The target was the E3 ubiquitin-protein ligase TRIM71-like from Ptychodera flava, possibly just one domain of it.

Target sequence: MAVDSTGHNIVVSDHGNRNVRKFDVNGHEKWSTKLPGHFLTGICCDEEDNILVMSYRTGQVLMIRNDGTFAGNLVEGLHHPEGMALTNGKLVVVDGGNNRVKVYQYSRRVDTKDHLKPSSDLYLLRFCRQTL

Starting binder: MSKVEKKFDRQMEKSAKKYGKKFRKLEKKYKPDSEEGEKAYKKVGSEFVSEAVNIFKEYVKAKQ

Every structure here was predicted and every statement about binding was inferred from those predictions, with nothing measured.

The first variant put threonine in place of Tyr41, methionine in place of Phe48 and leucine in place of Lys57, all in the binder's second helix. The starting design, its parent, had no reliable placement on the target, so the old residues had no assignable partners. For binding, the combination was predicted to be detrimental. The variant could not be placed reliably either and was dropped.

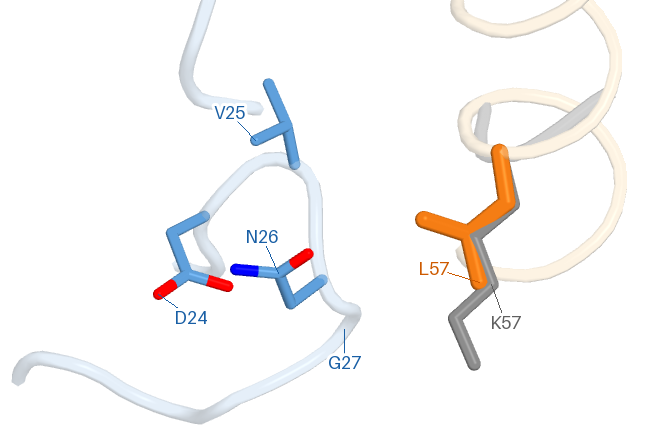
Leucine in place of binder Lys57 near target Asp24, Val25, Asn26 and Gly27, with the old side chain gray, the new one orange and the target's residues blue. Each close-up shows one of several predicted models, with close polar atoms joined by dashes; the text goes by what most predictions agree on, which may be fewer bonds.

Next came tyrosine in place of Phe56, a second-helix residue with no established contacts. The models indicated impaired binding. The mutation added only a hydroxyl to the ring, and with the docking still uncertain, no contact explained the loss.

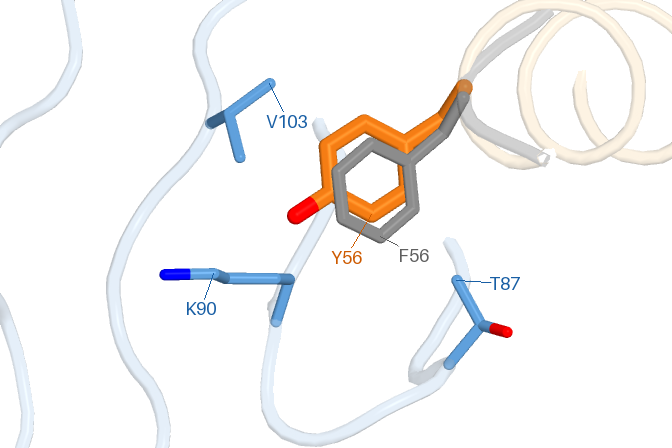
Tyrosine in place of Phe56, with the old binder overlaid on the new pose, near target Thr87, Lys90 and Val103.

Methionine in place of Glu27, in the first helix, was combined with methionine in place of Phe56 and threonine in place of Lys57. None had a known partner. Predicted binding after these mutations was reduced. Two charges and an aromatic ring had gone, and no dependable interface had appeared.

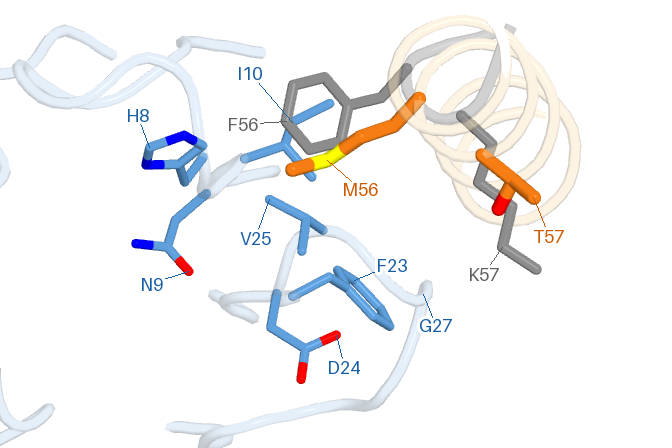
Methionine in place of Phe56 and threonine in place of Lys57, near target Ile10, Phe23 and Val25.

Another variant carried glutamate in place of Lys42, asparagine in place of Val49 and leucine in place of Phe56, along the still unplaced second helix. Relative to the parent, it seemed to disfavor complex formation in the models. Its orientation remained unresolved, and the charge reversal could not be separated from the other changes.

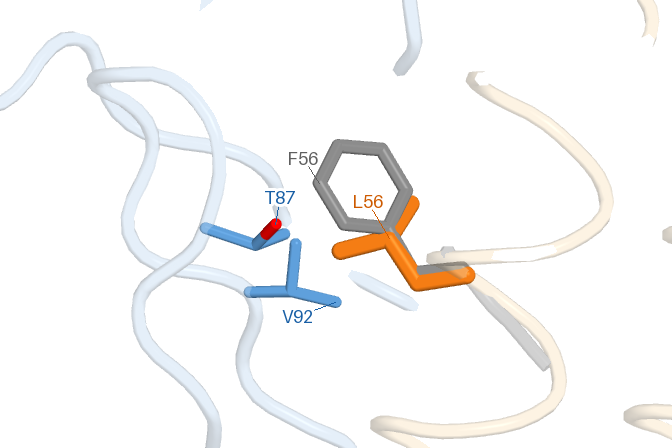
Leucine in place of Phe56, with the old binder superposed on the new pose, near target Thr87 and Val92.

Leucine in place of Lys42 was then tried alone, again with no trustworthy contacts for the lysine. For binding, this was computed to be detrimental. Trading the charge for a hydrophobic side chain left the binder without a defined site.

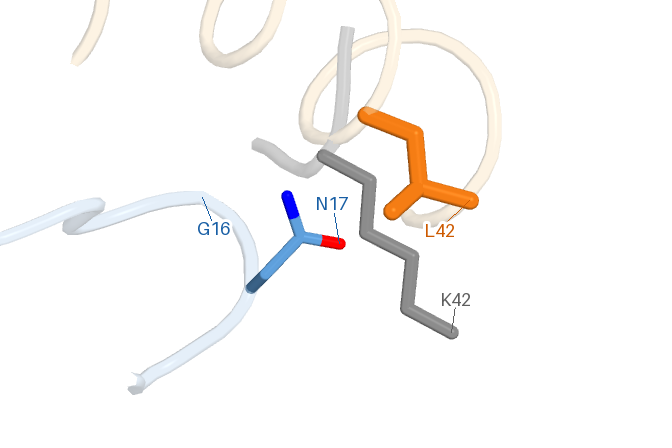
Leucine in place of Lys42, beside target Gly16 and Asn17.

Leucine in place of Phe8, in the first helix, came with aspartate in place of Val49 and glutamate in place of Lys57. The old partners were unknown. The prediction was for impaired binding. The second helix had become more acidic, but the docking was too uncertain to blame the charge.

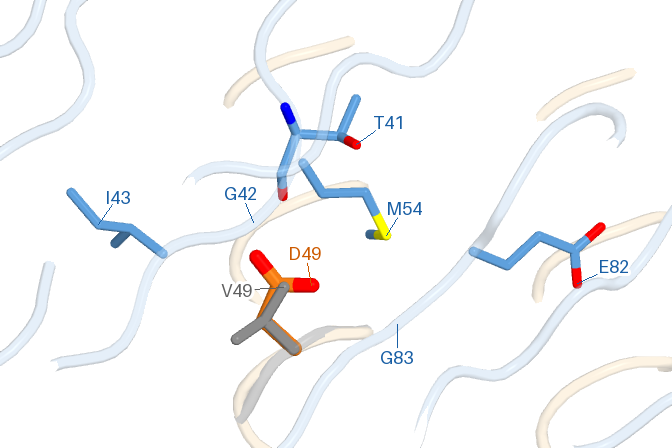
Aspartate in place of Val49, with the old binder overlaid on the new pose, near target Thr41, Ile43, Met54 and Glu82.

The next mutation was methionine in place of Val53, a second-helix residue with no assigned partner. Modelled binding afterwards was reduced. The longer, more flexible side chain found no credible contacts, and the cause was unclear.

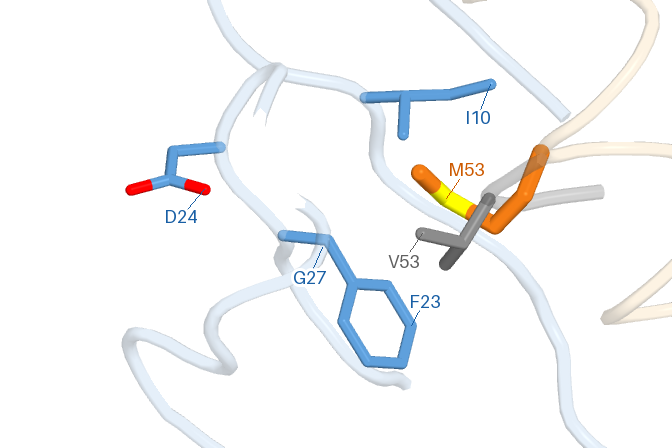
Methionine in place of Val53, near target Ile10, Phe23, Asp24 and Gly27.

Alanine in place of Gly45, isoleucine in place of Val49 and tryptophan in place of Phe56 enlarged three second-helix residues whose partners were undefined. Compared with the parent, the set was predicted to disfavor complex formation. The extra hydrophobic bulk brought no settled binding mode.

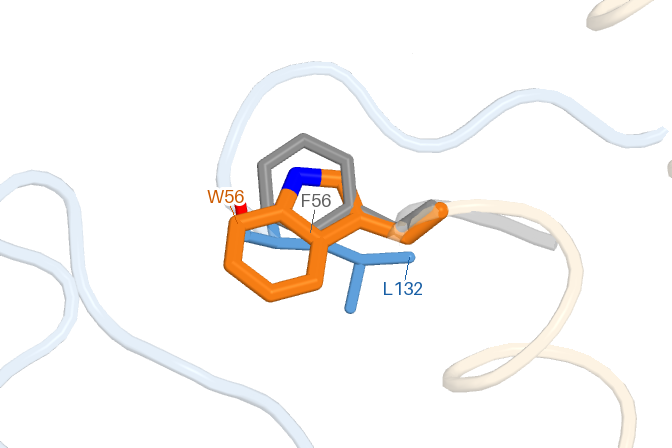
Tryptophan in place of Phe56, with the old binder superposed on the new pose, near target Leu132.

Histidine in place of Phe48 put a smaller, polar ring at another site without established contacts. For binding, it was predicted to be about neutral. The placement stayed unreliable, and the starting design remained the parent.

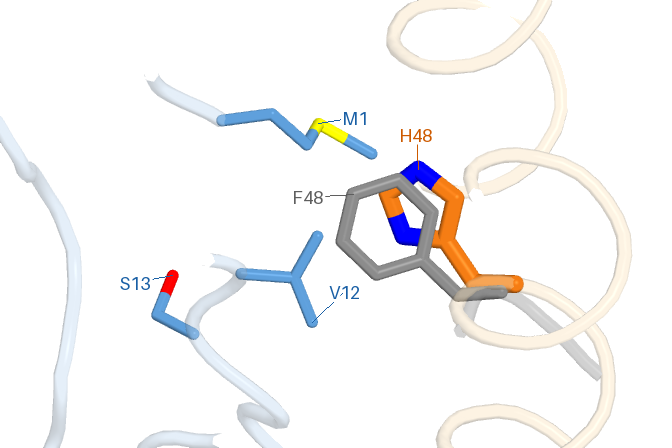
Histidine in place of Phe48, near target Met1, Val12 and Ser13.

Alanine in place of Met12, in the first helix, was tried with proline in place of Ser46 and tyrosine in place of Phe56. None had identifiable partners. The models pointed to impaired binding, again without a dependable pose. Proline may have disturbed the second helix, since it lacks a backbone amide hydrogen, but its effect was not isolated.

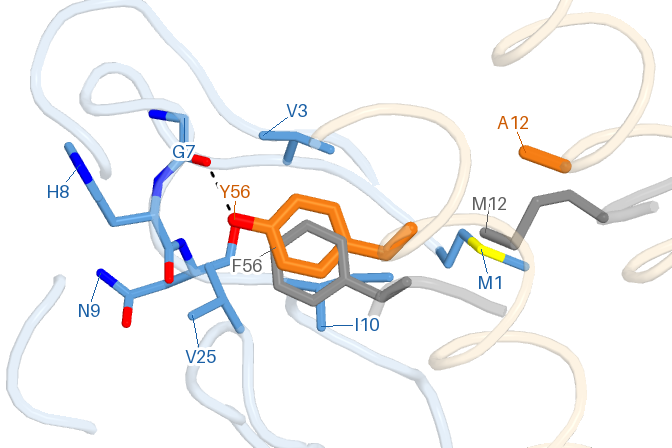
Tyrosine in place of Phe56 and alanine in place of Met12, near target Met1, Val3, Asn9, Ile10 and Val25.

Tyrosine in place of Phe23 added a hydroxyl to a first-helix ring that had no assigned contacts. Predicted binding after this mutation was greatly improved, and the variant became the parent. The binder now had a well-defined position, with Tyr23 lying against target His15 and Gly16 and hydrogen bonding to the Gly16 backbone. Glycine leaves its backbone accessible, and a hydroxyl can use that where a bare phenyl ring cannot. This directional bond probably helped fix the binder's orientation.

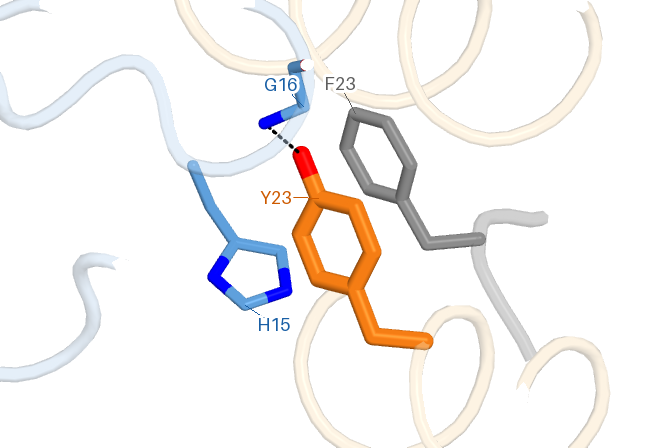
Tyrosine in place of Phe23, beside target His15 and Gly16.

The following variant had serine in place of Lys42, tyrosine in place of Phe48 and methionine in place of Lys57. Lys42 had rested on target Asn17 and made a backbone hydrogen bond with it, Phe48 had touched target Met1 and Val12, and Lys57 had lain against target Asn26. Relative to the parent, the set seemed to favor complex formation in the models, and all three mutations were kept.

Ser42 retained the backbone bond and added a hydrogen bond to Asn17, whose amide suits a small polar partner. Met57 reached target Val25 as well as Asn26, plausibly because an uncharged chain sits more comfortably against valine. Tyr48 stayed on Val12, although both it and binder Ala52 lost touch with Met1. No single mutation could be credited.

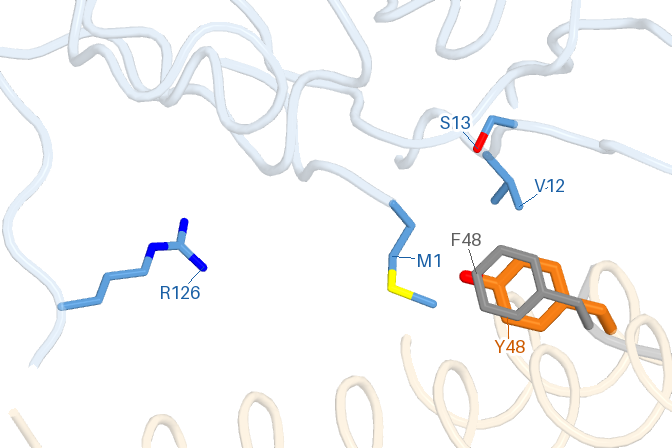
Tyrosine in place of Phe48, near target Met1, Val12, Ser13 and Arg126.

Isoleucine in place of Tyr41 removed a ring that only grazed target His15 and Gly16. For binding, the mutation was predicted to be roughly neutral, and it was not adopted. Ile41 settled against Gly16, so one modest contact had apparently replaced another.

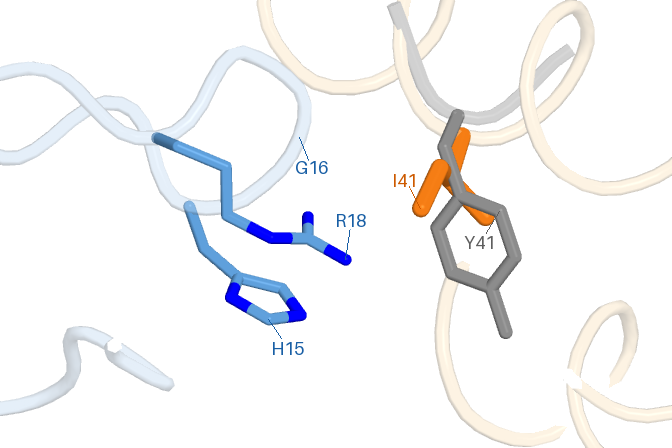
Isoleucine in place of Tyr41, near target His15, Gly16 and Arg18.

Alanine in place of Met12 was then tested alone, shortening a side chain that lay against target Met1. The models indicated improved binding, and this became the parent. Ala12 still touched Met1, binder Ala52 and Ile55 now met it too, and binder Tyr59 reached target Val3. The smaller residue probably made room for the target's methionine between the two helices. The same mutation had been part of a poorer variant earlier, but with different companions and without Tyr23.

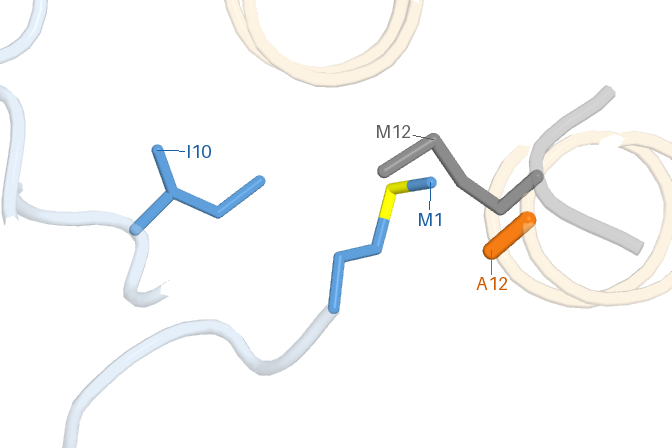
Alanine in place of Met12, near target Met1 and Ile10.

Next, tryptophan in place of Tyr23 came with phenylalanine in place of Tyr41 and serine in place of Ile55. Tyr23 had held target His15 and Gly16, Tyr41 had brushed the same pair, and Ile55 had covered target Met1. Computed binding after these mutations was reduced, and the parent stood.

Trp23 kept its neighbors and reached target Phe39, but the hydrogen bond to Gly16 was gone. Phe41 only skimmed Gly16, and Ser55 made no lasting contact. Binder Met57 gained target Gly27, while binder Tyr48, Val49 and Tyr59 came away from target Met1, Arg21 and Val3, respectively. Losing the hydroxyl at 23 and the hydrophobic cover at 55 could each have contributed.

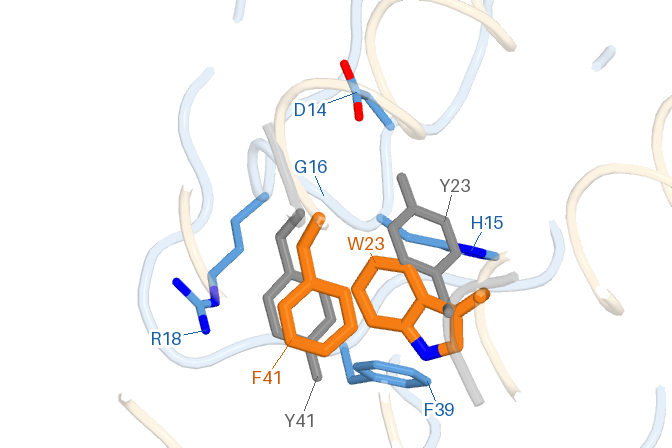
Tryptophan in place of Tyr23 and phenylalanine in place of Tyr41, near target His15, Gly16, Arg18 and Phe39.

Threonine in place of Ser2 and aspartate in place of Lys31, both in loops with no persistent target contact, were combined with tyrosine in place of Phe56. That ring had been surrounded by target Val3, Gly7, His8, Asn9, Ile10 and Val25. Relative to the parent, the combination was predicted to favor complex formation, and it was kept.

Tyr56 preserved most of the packing and hydrogen bonded to the backbone of the target's Gly7, His8 and Asn9, a loop well suited to a hydroxyl. Thr2 and Asp31 stayed clear of the target. However, binder Pro32 gained a backbone hydrogen bond to target Arg18 and contact with Phe39, and binder Asp33 formed a salt bridge with Arg18. The more acidic loop may have approached the arginine more readily. Binder Glu27 lost its salt bridge to target Arg57, and Tyr48 and Tyr59 lost their packing on target Met1 and Val3. Since Tyr56 alone had worsened the starting design's prediction, any benefit from it presumably depended on the other mutations, perhaps on an already oriented binder.

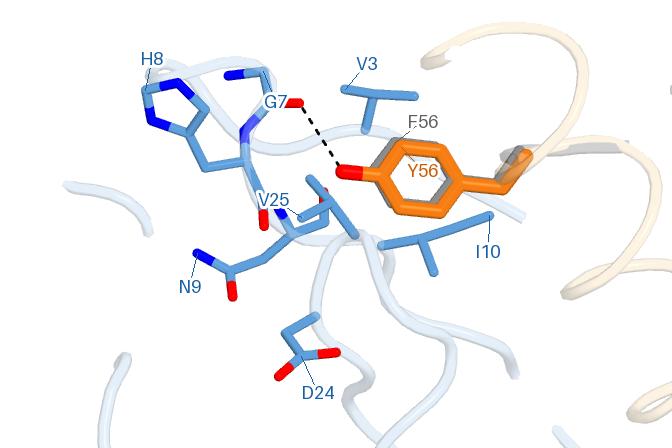
Tyrosine in place of Phe56, among target Val3, Gly7, His8, Asn9, Ile10 and Val25.

This variant was the best overall, with a confidently modelled interface and far better predicted binding than the start. It carried Thr2, Ala12, Tyr23, Asp31, Ser42, Tyr48, Tyr56 and Met57.

Final binder: MTKVEKKFDRQAEKSAKKYGKKYRKLEKKYDPDSEEGEKAYSKVGSEYVSEAVNIYMEYVKAKQ

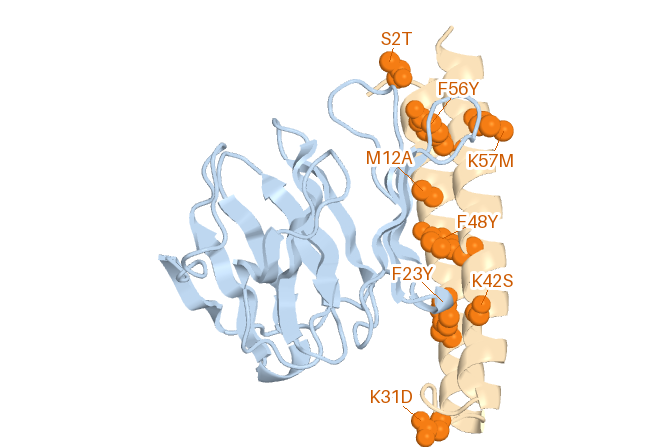
The whole final complex, with the target pale blue, the binder pale orange and the side chains that differ from the start as orange spheres.

For this target, the predictions favored hydrophobic packing pinned by hydroxyl groups. The clearest preference was for tyrosine at binder position 23, bonded to the target's Gly16 backbone. Around target Met1, they favored a small residue at 12, alongside the binder's Phe8, Ala52 and Ile55, with Tyr48 bonding to the Met1 backbone. Binder Val49, Val53 and Val60 supplied nonpolar cover for target Phe23 and Val25, with Met57 beside Asn26.

The best model also had tyrosine at 56 against the target's Gly7 to Asn9 loop, serines at 42 and 46 for target Asn17, and an acidic residue at 33 for target Arg18 and Arg57, though none of these was shown to help on its own. Position 41 tolerated isoleucine. The predictions argued against bulk at 12 and a ring without a hydroxyl at 23, and, less certainly, against a small polar residue at 55 or proline within the second helix.